# Antibody Fv variants against the Cyclin-J N-terminal domain

The target is the cyclin N-terminal domain of human Cyclin-J.

Target sequence (residues cited without a prefix): DIHQALRYKELKLPSYKGQSPQLSLRRYFADLIAIVSNRFTLCPSARHLAVYLLDLFMDRYDISIQQLHLVALSCLLLASKFEEKEDSVPKLEQLNSLGCMTNMNLVLTKQNLLHMELLLLETFQWNLC

Starting Fv (heavy chain H: and light chain L:, each numbered sequentially): VH: QVQLVQSGAEVKKPGASVKVSCKASGYTSIYYLMHWVRQAPGQGLEWMGYIVIYYGEEKYAQNFQDRVTMTRDTSISTAYMELSRLRSDDTAVYYCARTSFEPFNYALAYWGQGTTVTVSS VL: DIVMSQSPSSLSASVGDRVTITCKSSQSLYDDSDGDNLLAWYQQKPGKSPKLLIYWASTRASGVPDRFSGSGSGTDFTLTISSLQPEDFATYYCQQDLEDTTFGQGTKLEIK

Here is the predicted structure of the unmutated complex.
């Protein structure tokens, strides 16, 4: 974990048009979750759950880089709802203000979040056994 | 495959209410939205709203906000749509419909067979 | 609300013809969040439920024959049937699912 921490500060999005190879993207989004988690002072269990949800999702679905930003942040939001007190859960507006979102002109909508949250819950429930 | 089976046809008088059921079967979950769409004779499709099955939260189309109630019973995999203060122009086929499990695909992939509601004096 | 307008209201064509149906929305259906146009097409045969044909403007739903294709972006969309078959007699609806789902008024396709 020590060696990965040194690189995440300089993370940049690898996608130019949302159609990039996904071979190395898991590390990028796990690092994104860690960075955002630290920014919102989320506990380690919330971060770990978010990465776990993202791993389950990526094992099952193949989607664009743009969409993976929405998924990663949705994983973090859902995980924080499980692991944090309600008033410590990041707000949608705060996530949409992150540099990676504004630089790529991405917006996580209430519709995106509602549907993704349900999909993540179903995916998580299937993998509890 | 998901299948949606609706309750049978109804004949009602103006001013009454009707409650239509929609039972989901096959490989089912509770992590989805159920939409309701109606179609008057010879007319197009009109969206009425949805209910989020897991949370029990609803969103209604503006035209129906004061007359429609959507509920569900997850124990029997059934969603309900109740329309009150019926008028003759509520005569229509009422459909339940829902999305697939594909991420970011919000199109209505599964439809019930429809329930004909006739409102006449 | 987003208004969806289809044209033509009805048309007649022969088996084997290429037909096109257009759909215009009152505002862009491009979803900045996922990079897709949130426009779907449905087929409805008399007495039957609608059937999903196309979603994301151009992606064919499972089991839908290759002769059905969708195109367009923003506010202008087209459904094309490249070689009309007898079973394609139906009414076709476009639908936006960006905000509060609305449908076009429908296009009735009759086969000569």
């Amino acid at each position: 974990d020590i060696h990965q921490a040194l690189r995440y500060k300089e993370l940049k999005l690898p996608s130019y048009k949302g159609q990039s190879p996904q071979l190395s993207l898991r590390r990028y989004f796990a690092d994104l979750i860690a960075i955002v988690s630290n920014r919102f002072t989320l506990c380690p269990s919330a971060r770990h759950l978010a990465v776990y949800l993202l791993d389950l999702f990526m094992d099952r679905y193949d989607i664009s880089i743009q969409q993976l930003h929405l998924v990663a942040l949705s994983c973090l939001l859902l995980a924080s709802k499980f692991e944090e007190k309600e008033d410590s859960v990041p707000k949608l507006e705060q996530l949409n203000s992150l540099g990676c979102m504004t630089n790529m002109n991405l917006v996580l909508t209430k519709q995106n979040l509602l549907h993704m949250e349900l999909l993540l819950l179903e995916t998580f429930q299937w993998n509890l056994c | 495959q998901v299948q949606l089976v609706q309750s049978g046809a109804e004949v009602k008088k103006p001013g009454a209410s009707v409650k239509v059921s929609c039972k989901a079967s096959g490989y089912t979950s509770i992590y989805y939205l159920m939409h309701w769409v109606r179609q008057a004779p010879g007319q197009g499709l009109e969206w009425m709203g949805y209910i989020v099955i897991y949370y029990g939260e609803e969103k209604y189309a503006q035209n129906f906000q004061d007359r429609v109630t959507m509920t569900r019973d997850t124990s029997i995999s059934t969603a309900y749509m109740e329309l009150s203060r019926l008028r003759s122009d509520d005569t229509a086929v009422y459909y339940c419909a829902r999305t697939s499990f594909e991420p970011f695909n919000y199109a209505l992939a599964y439809w019930g067979q429809g329930t004909t509601v006739t409102v006449s004096s | 609300d987003i208004v969806m307008s289809q044209s033509p209201s009805s048309l007649s064509a022969s088996v084997g013809d290429r037909v096109t149906i257009t759909c215009k929305s009152s505002q862009s259906l491009y979803d900045d969040s996922d990079g897709d146009n949130l426009l779907a097409w449905y087929q409805q045969k008399p007495g039957k439920s609608p059937k999903l044909l196309i979603y994301w403007a151009s992606t064919r739903a499972s089991g839908v024959p290759d002769r059905f294709s969708g195109s367009g972006s923003g506010t202008d969309f087209t459904l094309t049937i490249s070689s009309l078959q007898p079973e394609d007699f139906a009414t076709y609806y476009c639908q936006q699912d960006l905000e509060d789902t609305t449908f076009g008024q429908g296009t009735k396709l009759e086969i000569k």

All structures and binding effects described here are computed predictions, not experimental measurements.

## CDR-H3 and the light-chain loops

The mutant H:F101→H/L:D32→S/L:G35→D is a better predicted binder than the starting Fv. In CDR-H3, histidine lies against E122 as phenylalanine did, but its polar ring adds a hydrogen bond. In CDR-L1, L:S32 hydrogen-bonds to the backbone of N105, in a loop that aspartate only grazed, while L:35 has no stable contact either way. The contributions cannot be separated. This mutant becomes the parent sequence, the best design so far, on which further mutations are made and judged.

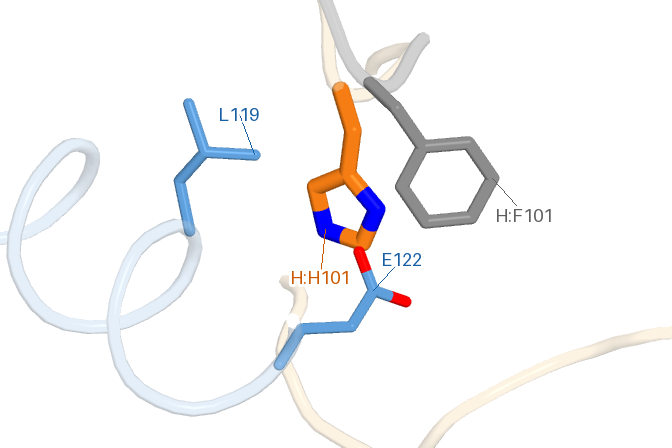
H:F101→H near L119 and E122, with the old side chain gray, the new one orange and target residues blue. These views use one predicted model apiece and draw its polar contacts as dashes; the text goes by what most predictions agree on, which may be fewer bonds.

H:F104→Q/L:L98→H is predicted to be harmless, but without a gain it is not kept. The CDR-H3 phenylalanine contacts I63, Q67, L70, V71 and M116, a largely hydrophobic patch. Glutamine retains L70 and M116 and bonds to the N112 backbone, which, along with new CDR-L1 contacts to Q66, may offset the missing ring. L:98 only brushes Q111 in either form.

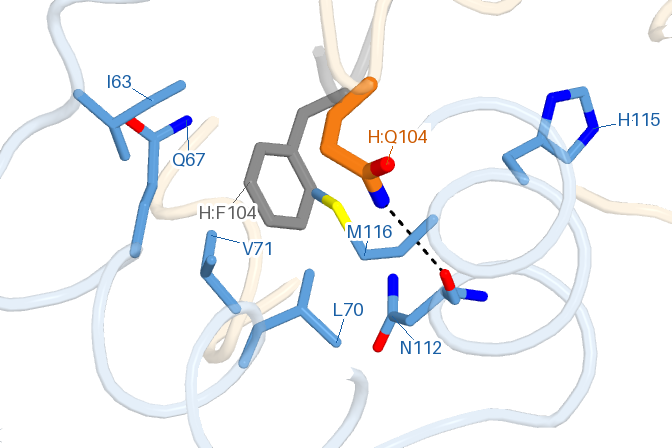
H:F104→Q among I63, Q67, L70, V71, N112 and M116.

## CDR-H1 and CDR-H2 along the L114–Q125 helix

H:Y31→S is predicted to weaken binding greatly and is discarded. The CDR-H1 tyrosine lies across L118, L121, E122 and Q125 and hydrogen-bonds to Q125, whereas serine reaches only L118 and E122. The neighboring bond from H:S29 to E122 also disappears. A large ring spanning successive helical turns appears to matter here.

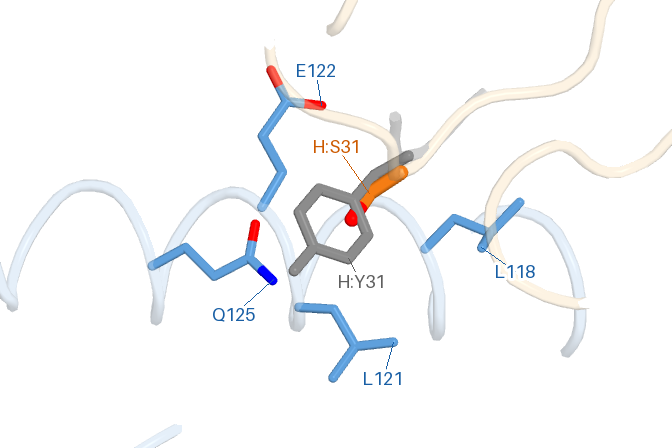
H:Y31→S facing L118, L121, E122 and Q125.

The predicted effect of H:V52→I is neutral, so the parent sequence stands. Both branched side chains rest on L114 and L118, and the extra carbon apparently adds little to this hydrophobic contact.

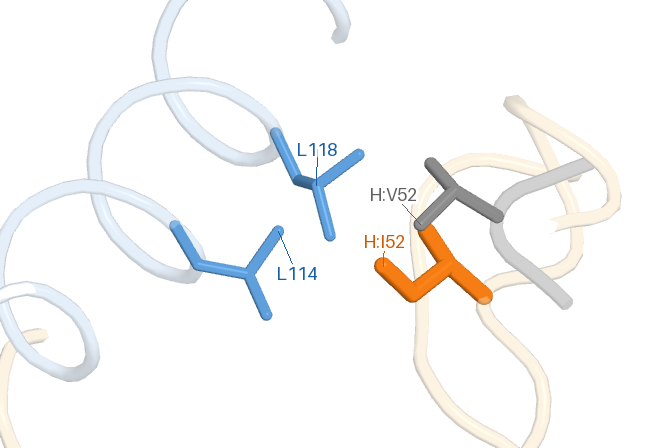
H:V52→I beside L114 and L118.

## The light chain around Q66, Q67 and N112

L:S33→A/L:D97→E comes out slightly ahead in the prediction and becomes the parent sequence. Alanine gives up a hydrogen bond to the V107 backbone but stays against L70, a suitable neighbor for a methyl group. In CDR-L3, L:97 bonds to Q111 through its backbone with either side chain. CDR-L1 gains contacts with Q66 while some heavy-chain packing is lost, leaving the source of the small gain unclear.

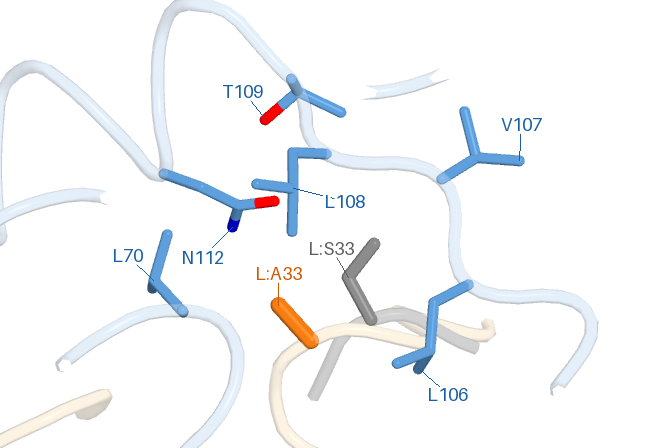
L:S33→A near L70, V107, L108 and N112.

L:D36→H is predicted to be slightly helpful and joins the parent sequence. Aspartate has no lasting target contact, whereas histidine hydrogen-bonds to Q67, plausibly thanks to its longer reach. Nearby, L:D34 now bonds to Q67 through its backbone and gains a bond to N112.

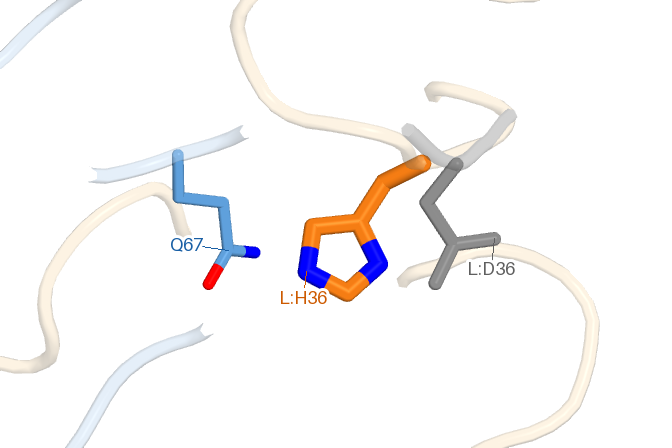
L:D36→H next to Q67.

With L:D31→N/L:D35→N, predicted binding is about unchanged, and the aspartates stay. The amides preserve the L:31 hydrogen bond to N112 and the L:35 contact with Q66, suggesting that neither needs a negative charge.

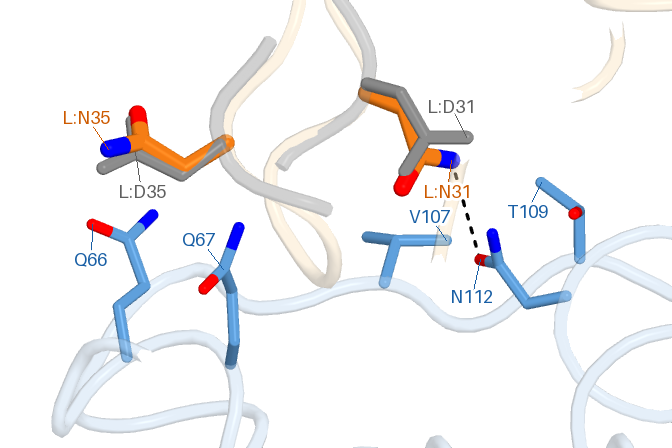
L:D31→N/L:D35→N with Q66, Q67, V107, T109 and N112.

## The E117–E122 helical face and the N105–V107 loop

H:Y55→R comes out level in the prediction and is not adopted. The CDR-H2 tyrosine hydrogen-bonds to E117 and leans on E117 and L118. Arginine replaces these contacts with a salt bridge to E117, apparently an even trade of packing for charge pairing.

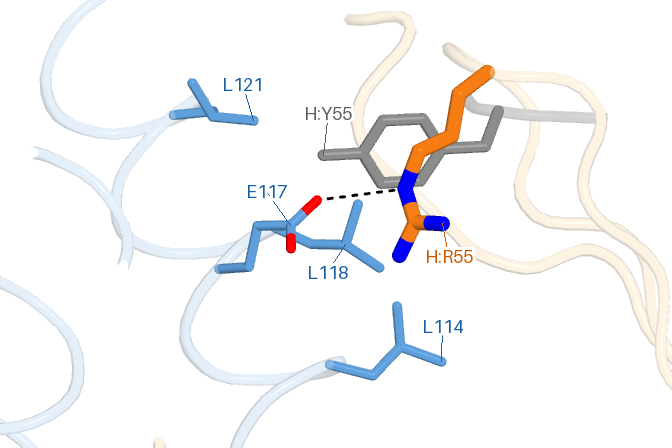
H:Y55→R near L114, E117, L118 and L121.

H:V52→L/L:D31→H/L:S32→L is a poorer predicted binder and is dropped. H:L52 keeps L114 but loses L118, and L:H31 bonds to the V107 backbone instead of N112. L:L32 touches Q66 and L106 but lacks the bonds that serine makes to Q66 and the V107 backbone in the current parent sequence. Any of these changes could contribute.

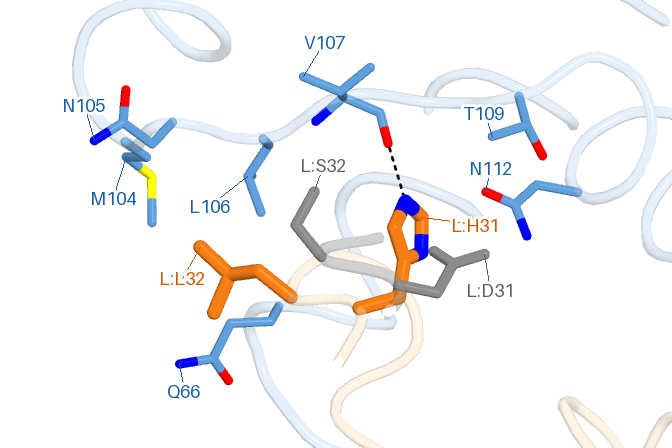
L:S32→L and L:D31→H with Q66, N105, L106, V107 and N112.

For H:Y55→K/H:H101→K/L:L98→Y the predicted effect is neutral, and the parent sequence is retained. The lysines form salt bridges with E117 and E122, respectively, in place of hydrogen bonds, while L:Y98 hardly reaches Q111. Charge pairing may gain little because charged groups are costly to remove from water.

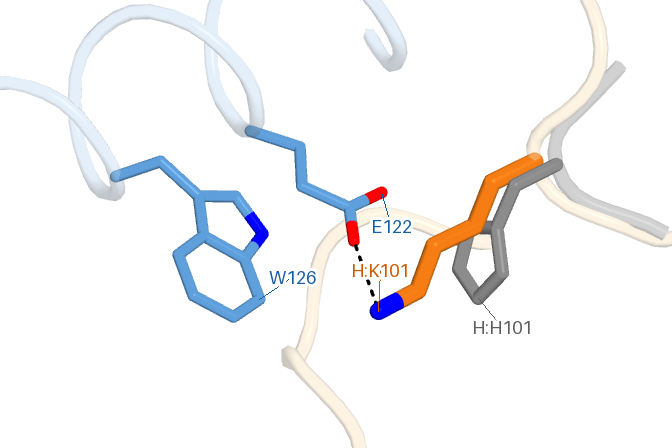
H:H101→K beside E122 and W126.

H:T99→P/H:H101→K/L:D35→G is predicted to be harmless but no improvement, and is set aside. Lysine again pairs with E122, although here it also approaches the like charge of R60. H:99 only skims H115 as threonine or proline, and glycine at L:35 gives up most of the Q66 contact.

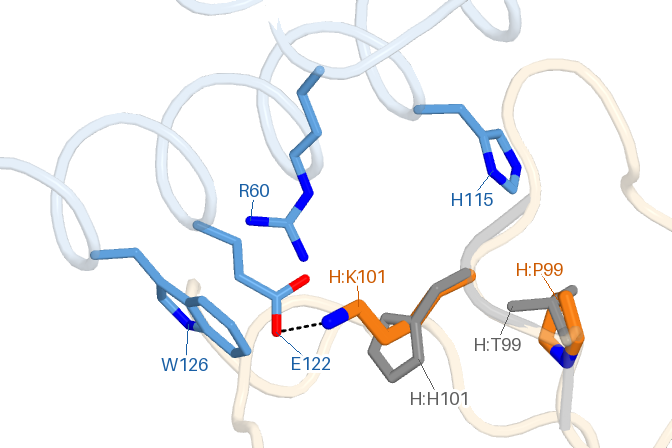
H:H101→K and H:T99→P with R60, H115, E122 and W126.

H:S29→R/H:Y31→L/H:Y55→F comes out behind in the prediction and is not kept. Arginine turns a hydrogen bond with E122 into a salt bridge and reaches W126. However, H:L31 loses L118 and Q125, and H:F55 keeps its packing but has no hydroxyl for E117. Given the earlier serine mutant, the loss of H:Y31 is a likely contributor.

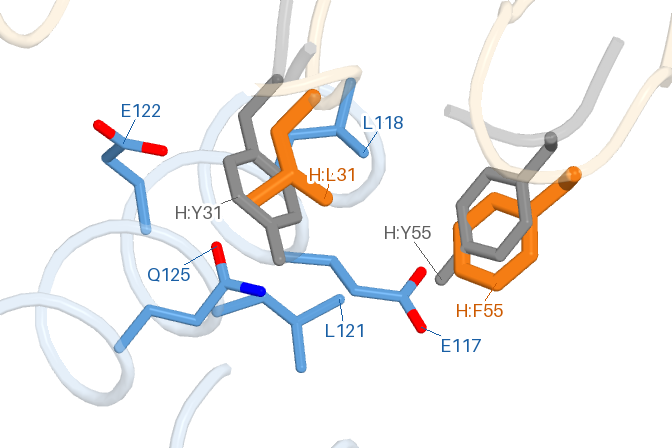
H:Y31→L and H:Y55→F along E117, L118, L121, E122 and Q125.

H:Y31→L/L:S32→N/L:D35→T is predicted to be harmful, so the parent sequence stays. Here leucine touches the same helical residues as tyrosine but cannot hydrogen-bond to Q125. L:N32 adds a bond to the N105 backbone while leaving L106, and L:T35 adds one to Q67, although neighboring bonds to Q66 and N112 are lost. The missing tyrosine is again a plausible, though not isolated, cause.

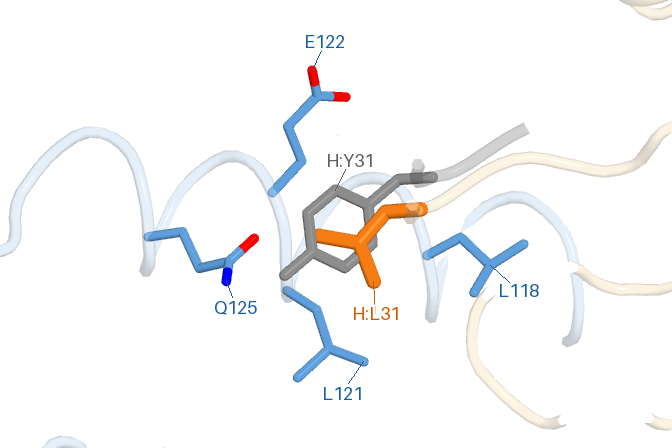
H:Y31→L facing L118, L121, E122 and Q125.

The predicted effect of H:L33→Y/L:S32→L is negative, and neither mutation is retained. In CDR-H1, tyrosine keeps L114 and H115, adds L118 and bonds to the H115 backbone, while H:V52 loses L114. L:L32 again lacks serine's bond to the V107 backbone. Either crowding by the larger ring or that missing bond could be responsible.

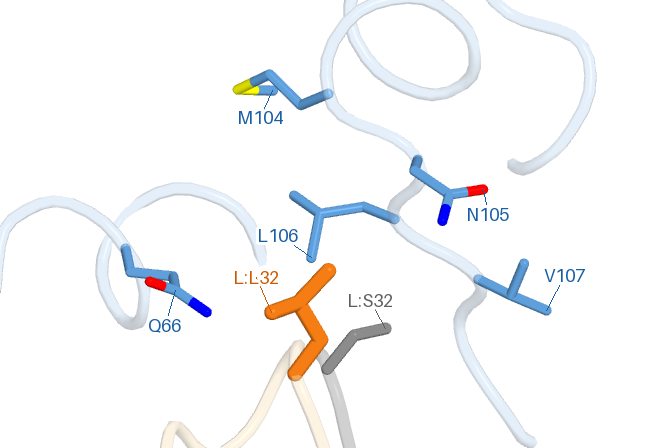
L:S32→L near Q66, M104, N105, L106 and V107.

## CDR-H3 and its CDR-H2 and CDR-L1 neighbors

H:Y50→L/H:F104→S/L:S32→Y is predicted to weaken binding and is discarded. H:S104 hydrogen-bonds to Q67 but leaves I63, L70 and M116, and L:Y32 loses L106 and V107. H:50 gives up only a marginal contact with L114. H:Y106 also disengages from Q111 and N112, so the cost may be spread over several sites.

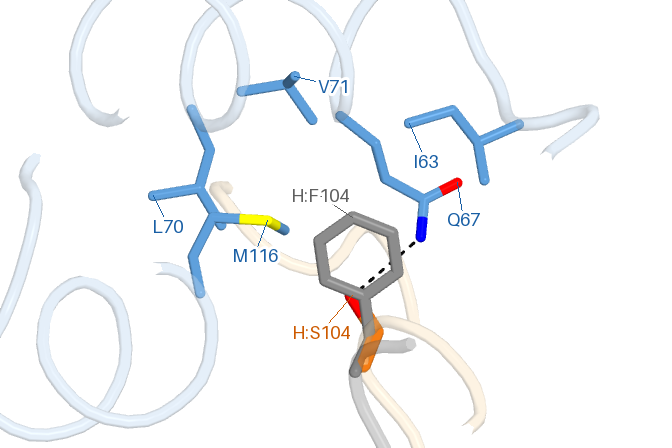
H:F104→S among I63, Q67, L70, V71 and M116.

H:T99→E makes no appreciable difference to predicted binding and is not carried forward. The longer glutamate contacts and hydrogen-bonds to H115, which threonine scarcely reaches. H:L33 loses H115 and H:H101 loses its bond to E122, which may cancel the gain.

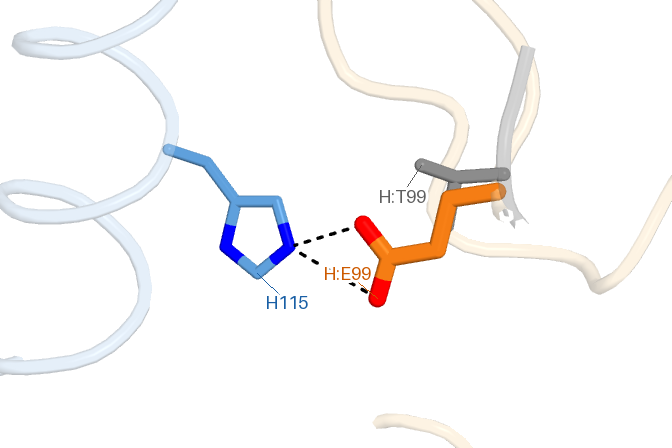
H:T99→E next to H115.

H:H101→L/L:D34→A ties with the parent sequence in the prediction and does not replace it. Leucine still rests against E122 without a hydrogen bond, and alanine keeps the backbone bond to Q67 while losing the bond to N112. Both side-chain bonds therefore seem dispensable.

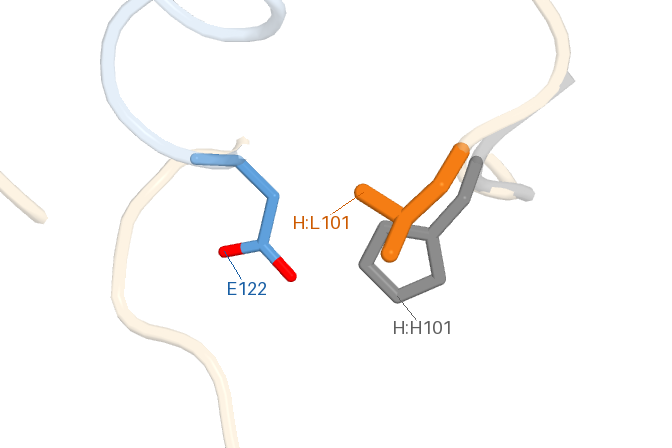
H:H101→L beside E122.

H:F104→Y is predicted to be harmless, with no gain, so phenylalanine stays. Tyrosine preserves the ring contacts with I63, Q67, L70 and M116, reaches K9 and bonds to the Q67 backbone. The contacts do not explain why these additions bring no benefit.

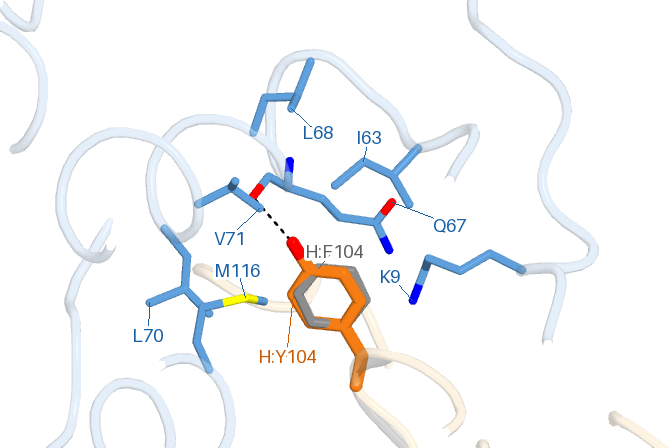
H:F104→Y with K9, I63, Q67, L70 and M116.

H:Y50→R/H:Y55→R/L:S32→N has a neutral predicted effect and is not adopted. H:50 remains at the fringe of L114, and H:R55 again trades packing for a salt bridge to E117. L:N32 keeps serine's contacts and adds a bond to the N105 backbone, consistent with a small polar residue suiting this loop.

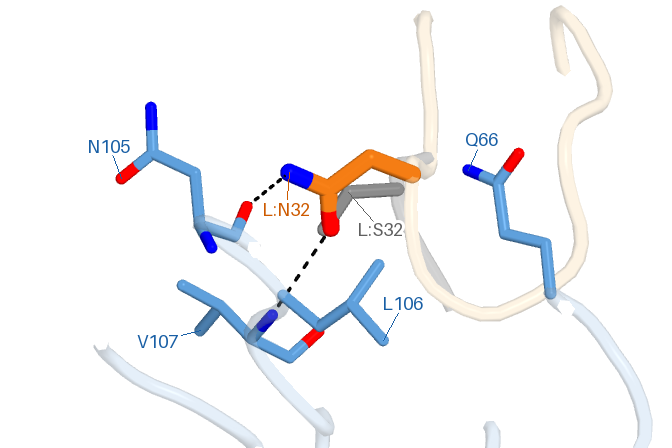
L:S32→N near Q66, N105, L106 and V107.

## The complete interface

The best design carries H:F101→H/L:D32→S/L:S33→A/L:G35→D/L:D36→H/L:D97→E and is a far better predicted binder than the starting Fv.

Its sequence is: VH: QVQLVQSGAEVKKPGASVKVSCKASGYTSIYYLMHWVRQAPGQGLEWMGYIVIYYGEEKYAQNFQDRVTMTRDTSISTAYMELSRLRSDDTAVYYCARTSHEPFNYALAYWGQGTTVTVSS VL: DIVMSQSPSSLSASVGDRVTITCKSSQSLYDSADDHNLLAWYQQKPGKSPKLLIYWASTRASGVPDRFSGSGSGTDFTLTISSLQPEDFATYYCQQELEDTTFGQGTKLEIK

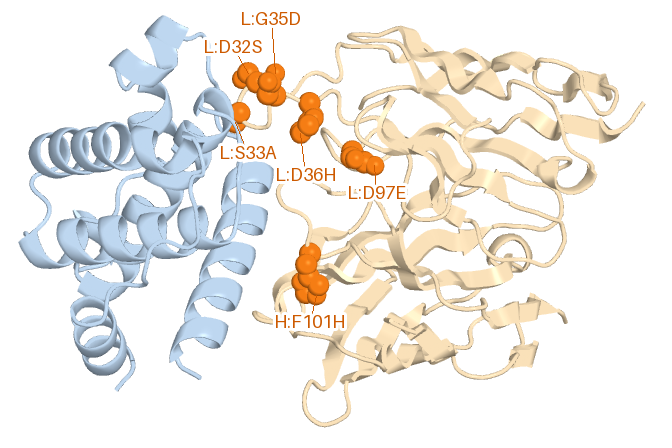
The final complex, with the target pale blue, the binder pale orange and side chains that differ from the start as orange spheres.

The predictions favor broad coverage of the L114–Q125 helix, above all by tyrosine at H:31, supported by aliphatic residues at H:33 and H:52. At H:104 they favor a side chain long enough to reach L70 and M116: phenylalanine, tyrosine or, in a double mutant, glutamine. H:55 and H:101 accept varied chemistry, and positive charges placed opposite E117 or E122 bring no predicted advantage.

In CDR-L1, the predictions favor histidine at L:36 for bonding to Q67 and a small, neutral, polar residue at L:32, such as serine or asparagine, for the N105–V107 backbone. They argue most clearly against shrinking H:Y31. Bulky residues at L:32, tyrosine at H:33 and serine at H:104 also look worth avoiding, although each appears only alongside other mutations.